User: How can a helical minibinder cover exposed aromatic and aliphatic side chains while accommodating the polar groups around them? That is the problem at this site on a CBS domain-containing protein from unclassified Chloroflexota.

Target: MPAVVRDTRTVEQVMSGQFAFCFPSTGLAQAARMMAQNRVIELPVIVDQRCLGYVSYLDILQRYVKAQLDARAADLVRTPLPEVRPDLPLADGVALLRESGRQLVLVTTSAGMPLGALTVRDVSRAMAAAA

Starting binder: SSEEREKAIEKFRKTLDATFKQIKKNLEEAGDEEGSNKLDDLYQEAYNKVFRHVKSMKRFTKELKKLRKKKGGKVTLKQLEKFVKDFLKREAKR

In silico complex, binder last:
Amino acid sequence: MPAVVRDTRTVEQVMSGQFAFCFPSTGLAQAARMMAQNRVIELPVIVDQRCLGYVSYLDILQRYVKAQLDARAADLVRTPLPEVRPDLPLADGVALLRESGRQLVLVTTSAGMPLGALTVRDVSRAMAAAA
Amino acid sequence: SSEEREKAIEKFRKTLDATFKQIKKNLEEAGDEEGSNKLDDLYQEAYNKVFRHVKSMKRFTKELKKLRKKKGGKVTLKQLEKFVKDFLKREAKR
């Protein structure tokens, strides 16, 4: 058996520059539009350089079914959205995506300021480039 | 340079967030939903296109602080929109 090539990259080296997010005051229609435009189904909610959690597309649909369309992202926020440091090994970031079931994990400074996100798509691209 | 990058990100986001928050409040108080949506899109565009480069973030932060001072802390959506578009045009030529 050939030796397994160990991926030594960090989350920061793999994460994309694209990072869609919304604010607590974002309306559901706008959040849904942002999700469609950025092709995501989970959208981090960020205020004052901190992440409060995320909004799920399915929760927006639920509010639509109930005719509660005047709600804001703050009303639908789910926690936690996993957060990692930029120097975390890529493998650990992948494990966290898998274990949490999220579409992304947020990459933050030690103070919790969002730097970017590691998405499943980022991981797929990075794995294609390995050895 | 990782420390330099984190500091640049912190200043960039802090300055952009302050400006965004002020404009967002004004638009919400005026009931301008279309404007509020445009502001969200503008923030996302600025963040995504500037965030990648430390020098771009530093220039953006410096120039936005100048705009805020020039306008007495009362930047309008239209002013921010023009600022971001002009900035990104210049950065694309570098």
């Amino acid at each position: 058996m050939p030796a397994v090539v160990r991926d030594t990259r960090t989350v920061e080296q793999v994460m994309s520059g694209q990072f869609a997010f919304c604010f607590p005051s974002t309306g559901l229609a706008q959040a849904a539009r942002m999700m469609a435009q950025n092709r995501v189904i989970e959208l981090p909610v960020i205020v004052d350089q901190r992440c409060l959690g995320y909004v799920s597309y399915l929760d927006i649909l639920q509010r639509y079914v109930k005719a509660q369309l005047d709600a804001r992202a703050a009303d639908l926020v789910r926690t936690p959205l996993p957060e990692v440091r930029p120097d975390l090994p890529l493998a650990d970031g992948v494990a966290l995506l898998r274990e949490s079931g999220r579409q992304l994990v947020l990459v933050t400074t030690s103070a919790g300021m969002p730097l970017g996100a590691l998405t499943v798509r980022d991981v797929s691209r990075a794995m294609a480039a390995a050895a | 340079s990782s420390e330099e990058r984190e500091k640049a990100i912190e200043k960039f986001r802090k300055t952009l967030d302050a400006t965004f928050k002020q404009i967002k409040k004004n638009l919400e108080e005026a009931g301008d939903e279309e404007g509020s949506n445009k502001l969200d899109d503008l923030y996302q565009e600025a963040y995504n296109k500037v965030f990648r480069h430390v020098k771009s973030m530093k220039r953006f932060t410096k120039e936005l602080k100048k705009l805020r001072k020039k306008k007495g802390g009362k930047v309008t959506l239209k002013q921010l929109e023009k600022f971001v578009k002009d900035f990104l045009k210049r950065e694309a030529k570098r």

Advisor: Burying nonpolar surface generally helps, while taking water from polar groups costs energy unless they find new partners. The structures here are modeled, so every effect on binding is a prediction, not a measurement. Each round is compared with the parent, the best design so far.

User: What does N37D do in the binder's second helix?

Advisor: The calculation is indifferent, so the parent stays. Like asparagine, aspartate rests against target Gln30. It adds a backbone hydrogen bond there, while binder Glu6 loses contact with target Thr109.

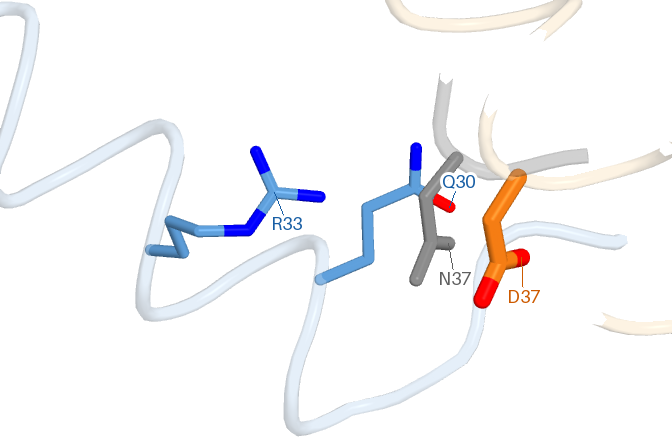
N37D beside target Gln30 and Arg33, with the old side chain gray, the new one orange and target residues blue. Throughout, dashed lines are the polar contacts of just the one model drawn; the discussion ignores those that don't recur across predictions.

User: And E6D/F20W, in the first helix?

Advisor: The pair is favored and becomes the parent. Binder residue 6 still touches target Thr109, and residue 20 still meets target Phe23. Binder Arg5 gains a salt bridge to target Glu12. Tryptophan's broader ring may cover Phe23 better, but neither substitution can be credited alone.

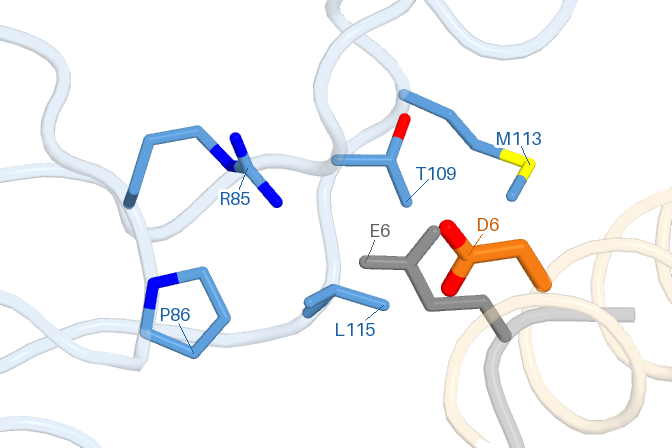
E6D with target Thr109, Met113 and Leu115.

User: What about D17H/D40N, one in each helix?

Advisor: It is strongly disfavored. In the parent, Asp17 grazes target Asp48 and Gln49, and Asp40 lies against target Phe23. The variant lacks both negative charges and cannot be placed reliably, so its contacts offer no explanation.

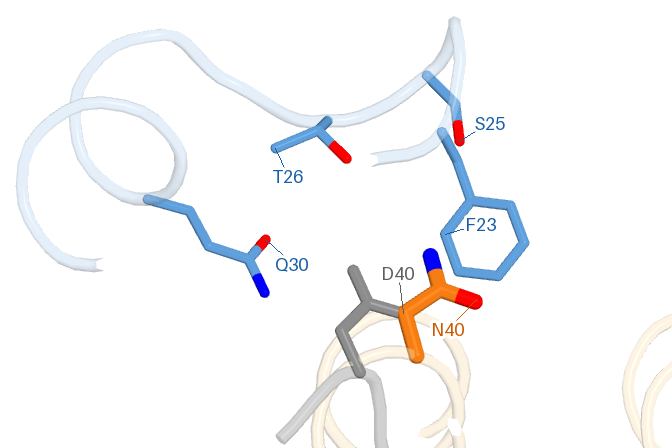
D40N with target Phe23, Ser25, Thr26 and Gln30.

User: How does W20K fare?

Advisor: The calculation strongly disfavors it and gives no dependable binding arrangement. A flexible, charged lysine is probably a poor replacement for the ring that covers target Phe23.

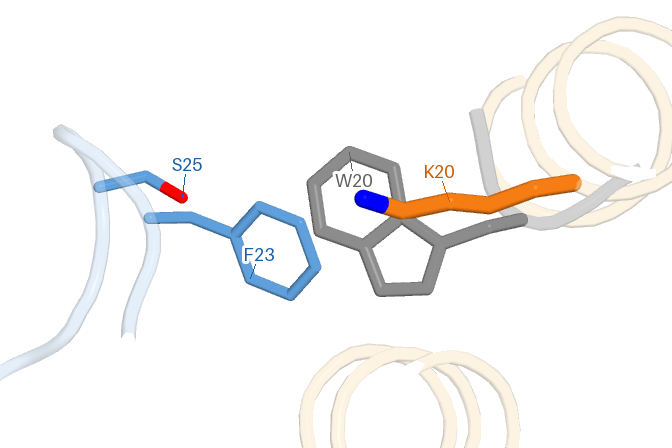
W20K beside target Phe23 and Ser25.

User: What happens with R13I/K24F in the first helix?

Advisor: This pair is disfavored. Isoleucine keeps arginine's contact with target Gln49, and phenylalanine settles against target Ser25, which lysine hardly reaches. Binder Arg52 also meets target Gly17. Both new nonpolar side chains face polar partners, which may account for the cost.

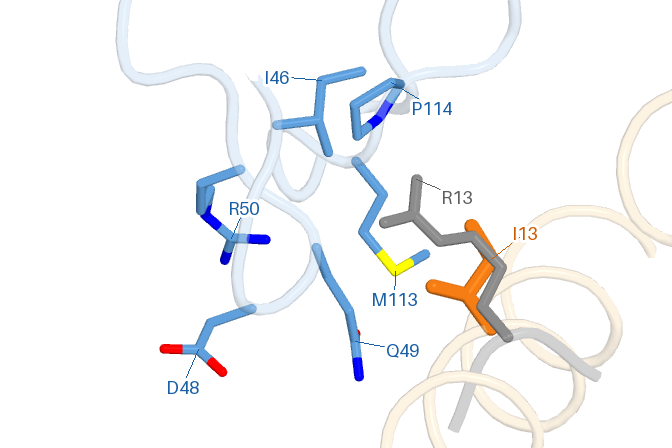
R13I with target Asp48, Gln49, Met113 and Pro114.

User: And Q44V, in the second helix?

Advisor: It is strongly favored by the calculation and carried forward. Glutamine touches target Phe21 and hydrogen bonds to the backbone of target Phe19; valine keeps only the ring contact. A compact nonpolar group apparently suits this spot well enough to outweigh the lost bond.

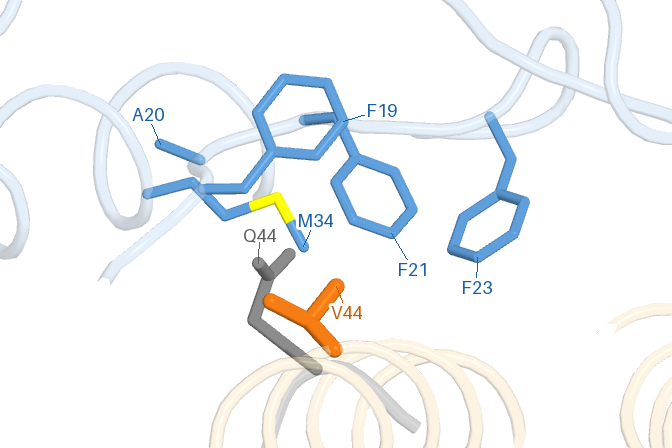
Q44V among target Phe19, Phe21, Phe23 and Met34.

User: What does W20Y do?

Advisor: The result is essentially unchanged, and the parent keeps tryptophan. Tyrosine also lies against target Phe23, suggesting that an aromatic face matters more than the particular ring.

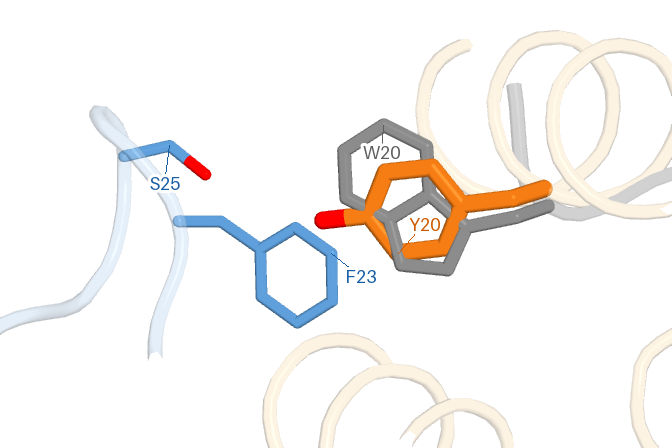
W20Y beside target Phe23 and Ser25.

User: How about D41L/Y47M in the second helix?

Advisor: Together they are strongly disfavored, with no trustworthy placement. The parent's Asp41 hydrogen bonds to target Gln30, while its Tyr47 touches target Phe19 and Leu115 and bonds to the latter's backbone. Neither new side chain can supply those bonds, though their separate costs are unknown.

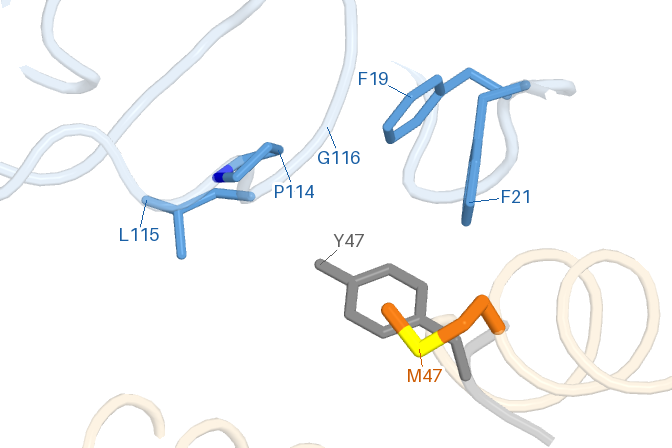
Y47M with target Phe19, Phe21, Pro114 and Leu115.

User: What comes of V44F?

Advisor: The calculation disfavors it by a wide margin. Phenylalanine reaches beyond target Phe21 to Phe23 and Met34, but binder Tyr47 loses its hydrogen bond to the target's Leu115 backbone. The added bulk may disturb the neighboring fit.

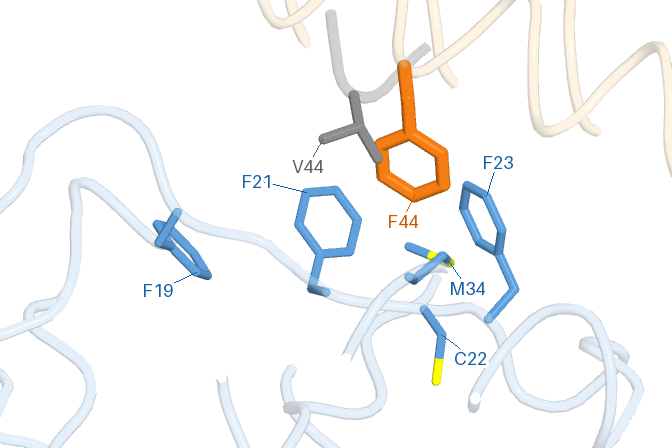
V44F among target Phe21, Phe23 and Met34.

User: And Y47R/F51I, toward the end of that helix?

Advisor: This round is strongly disfavored. Binder residue 47 trades target Phe19 and Leu115 for Phe21 and Pro114, hydrogen bonding to Gln49 and the Pro114 backbone. Binder Ile51 only skims target Leu115, which phenylalanine covers, and Pro114. Although binder Tyr43 gains a bond to target Gln49, binder Arg13 and Asn48 lose their respective links to target Pro114 and Phe19. The new polar contacts seem unable to replace aromatic packing.

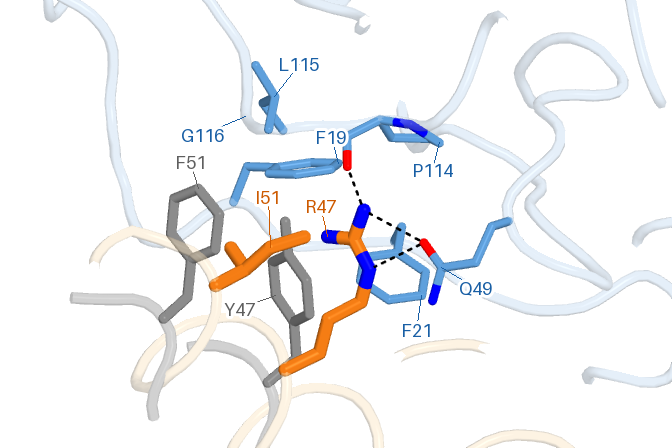
Y47R/F51I with target Phe21, Gln49, Pro114 and Leu115.

User: What about Y47L alone?

Advisor: It too is strongly disfavored. Leucine touches target Phe21 but gives up tyrosine's contacts with Phe19 and Leu115, including the backbone bond. Binder Asn48 also leaves Phe19, while binder Arg13 and Arg52 gain packing against target Pro114 and Gly17, respectively. Tyrosine's ring, reach or hydroxyl evidently offers more than hydrophobicity.

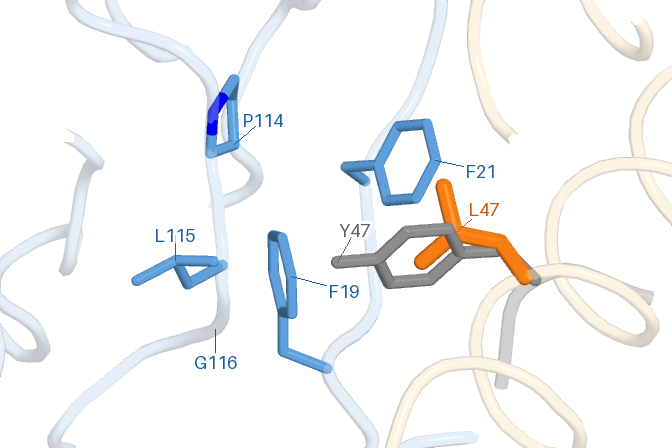
Y47L with target Phe19, Phe21 and Leu115.

User: How does D17N compare with the parent?

Advisor: The calculation disfavors it. Asparagine removes a negative charge near target Asp48 and only brushes that residue and Gln49, while binder Arg13 loses its bond to the target's Pro114 backbone. Easing repulsion would ordinarily help, so the local contacts do not explain this.

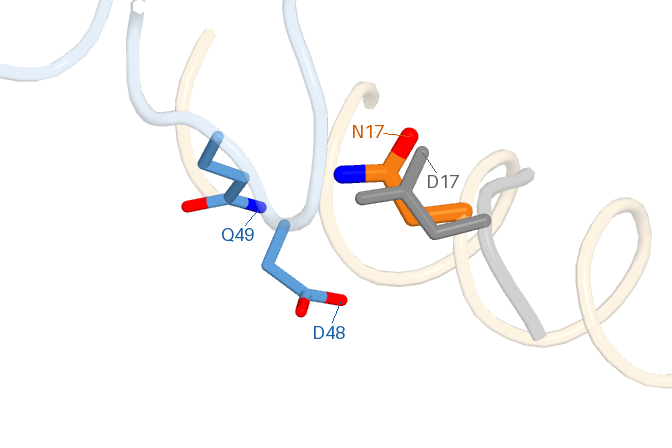
D17N beside target Asp48 and Gln49.

User: And V44M/F51I?

Advisor: That combination is disfavored. Methionine extends from target Phe21 to Ala20 and Met34, and isoleucine maintains contact with target Leu115. Hydrogen bonds from binder Arg13 to target Pro114 and binder Asn37 to target Gln30 disappear. Crowding at binder position 44 is plausible, but either substitution could be responsible.

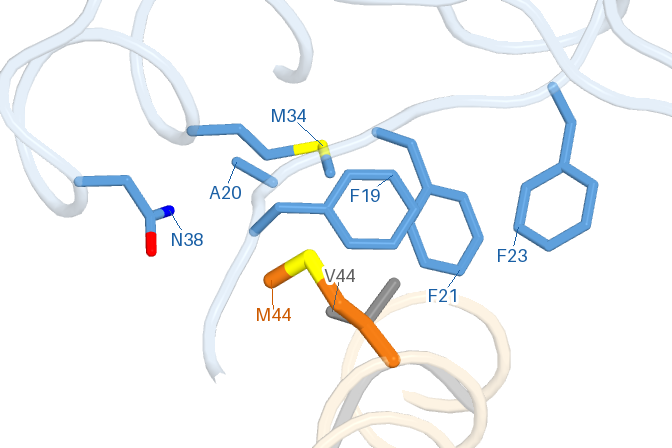
V44M among target Ala20, Phe21 and Met34.

User: What does D40P do?

Advisor: It is strongly disfavored, and the binder's placement becomes uncertain. Proline lacks the backbone amide hydrogen that a helix uses, so it may distort the stretch where aspartate meets target Phe23.

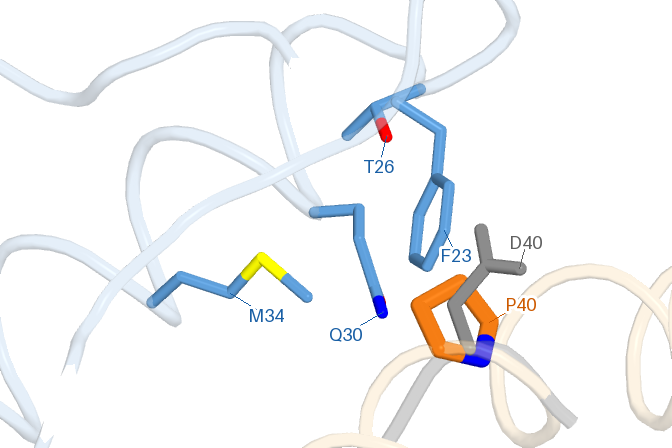
D40P laid onto the earlier design's pose, with target Phe23, Thr26 and Gln30.

User: How about R13G?

Advisor: The calculation favors it, making it the new parent. Glycine scarcely reaches target Gln49, which arginine leans on, and loses the bond to the target's Pro114 backbone. Binder Ile9 gains a backbone hydrogen bond to Gln49, and binder Arg52 meets target Gly17, while binder Asn37 and Tyr47 lose their bonds to target Gln30 and Leu115. Removing a long side chain may let the helix settle differently, though these mixed changes leave the cause open.

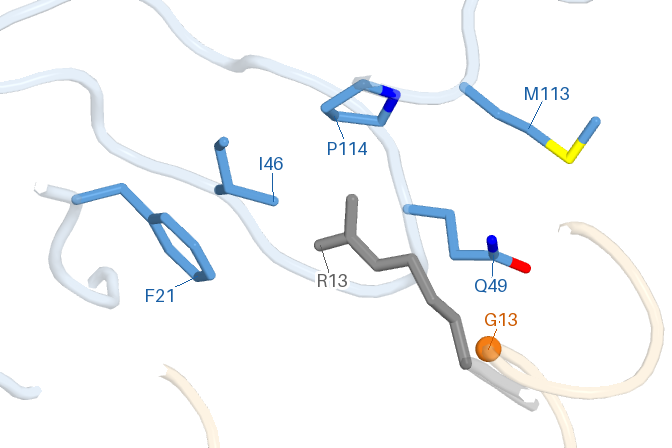
R13G with target Gln49, Met113 and Pro114.

User: What happens with D40A?

Advisor: Alanine is strongly disfavored. It still touches target Phe23, and binder Asn37 regains its backbone bond to target Gln30, so the contacts do not explain the drop. Since alanine suits helices, helix disruption alone is unlikely to explain this position's sensitivity.

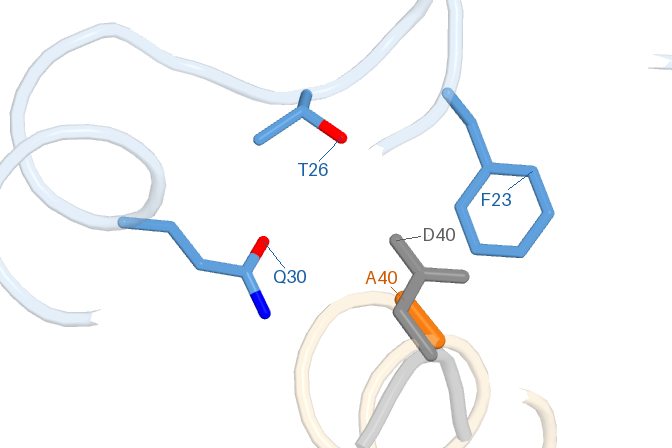
D40A beside target Phe23, Thr26 and Gln30.

User: And E10S/D40S?

Advisor: The calculation strongly disfavors this pair. Binder Ser10, in the first helix, retains contact with target Met113, and Ser40 with target Phe23. Binder Val44 also reaches Phe23, and binder Asn37 bonds to target Gln30. No lost contact accounts for the result, but it fits a preference for aspartate at position 40.

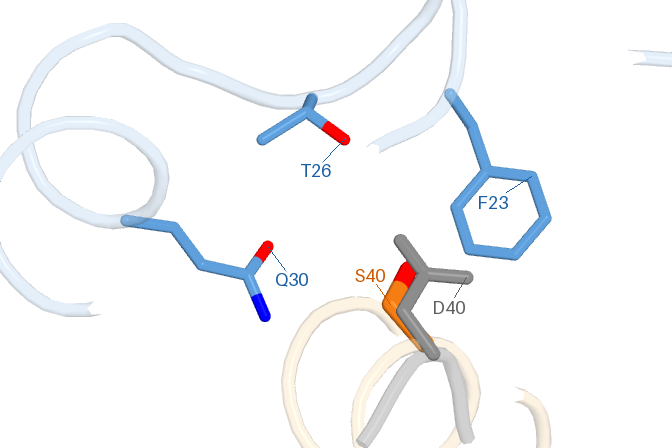
D40S beside target Phe23, Thr26 and Gln30.

User: What about I9L/N48W, one in each helix?

Advisor: The pair is favored and carried forward. Tryptophan keeps asparagine's contact with target Gln18 and its bond to the Phe19 backbone, and also spreads over target Gly17, Phe19, Phe21, Pro114, Leu115 and Gly116. Leucine retains target Gln49 and Met113 but leaves Leu115.

Elsewhere on the binder, Arg5 shifts from target Glu12 to Leu115, Tyr47 from target Phe21 to Pro114, and Arg52 from target Gly17 to a hydrogen bond with Gln18. The indole's broad coverage is a plausible contributor, but neither substitution is tested alone.

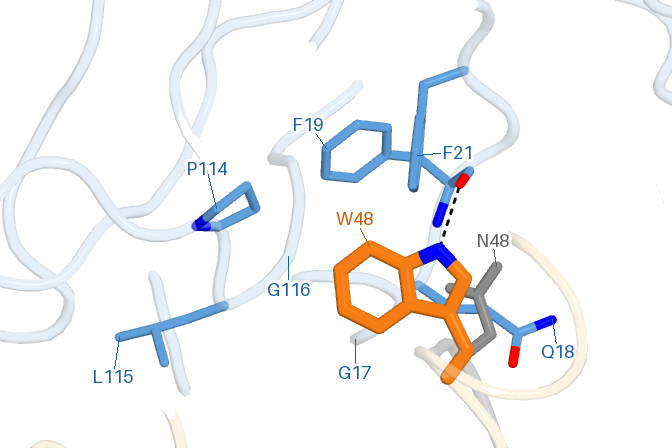
N48W among target Gln18, Phe19, Phe21, Pro114 and Leu115.

User: How does V44D fare?

Advisor: It is disfavored by the calculation, so valine stays. Both side chains touch target Phe21, but aspartate probably pays for shedding water beside a nonpolar ring.

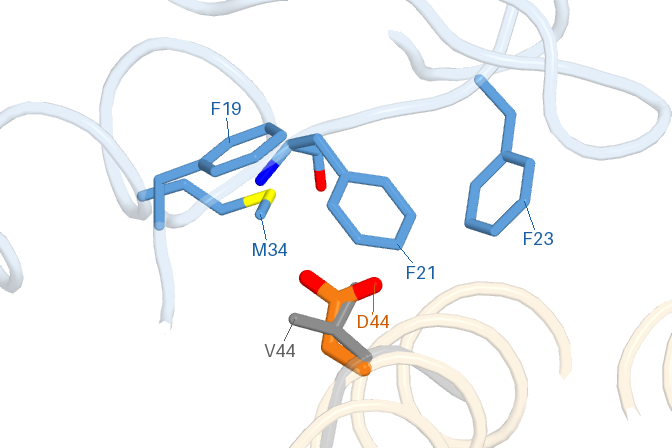
V44D among target Phe19, Phe21, Phe23 and Met34.

User: Which design ranks highest overall?

Advisor: The one carrying E6D/I9L/R13G/F20W/Q44V/N48W. It is strongly favored over the start, and its interface is predicted with confidence.

Its sequence: SSEERDKALEKFGKTLDATWKQIKKNLEEAGDEEGSNKLDDLYVEAYWKVFRHVKSMKRFTKELKKLRKKKGGKVTLKQLEKFVKDFLKREAKR

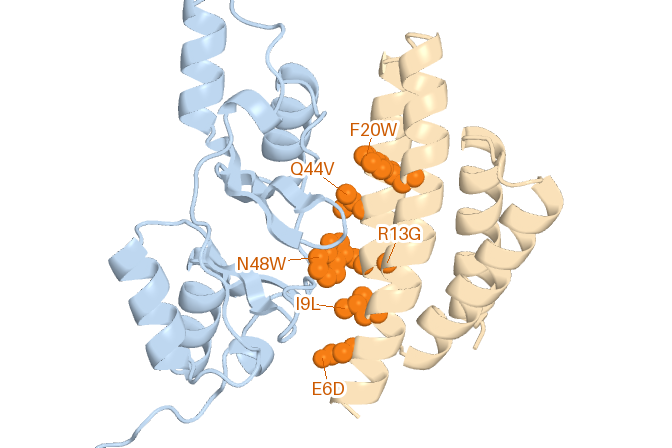
The whole final complex, with the target pale blue, the binder pale orange and side chains that differ from the start as orange spheres.

User: What does this target want from a binder?

Advisor: The predictions favor aromatic coverage of target Phe19, Phe21, Phe23, Pro114 and Leu115. On the binder, that means tryptophan or tyrosine at 20, tyrosine at 47, and Trp48, favored together with Leu9, with Tyr43 and Phe51 packing alongside. Among these rings, position 44 does best with compact, nonpolar valine, and glycine is preferred to arginine at 13.

They also favor keeping binder Asp40 and Asp17, although the contacts do not show why. The best model retains salt bridges from binder Lys21 to target Asp48 and from binder Asp41 to target Arg33, neither tested in isolation.

The binder changes they argue against are lysine at 20, bulky or polar side chains at 44, and replacing Tyr47 or Asp40, even when the replacement appears to keep or add contacts.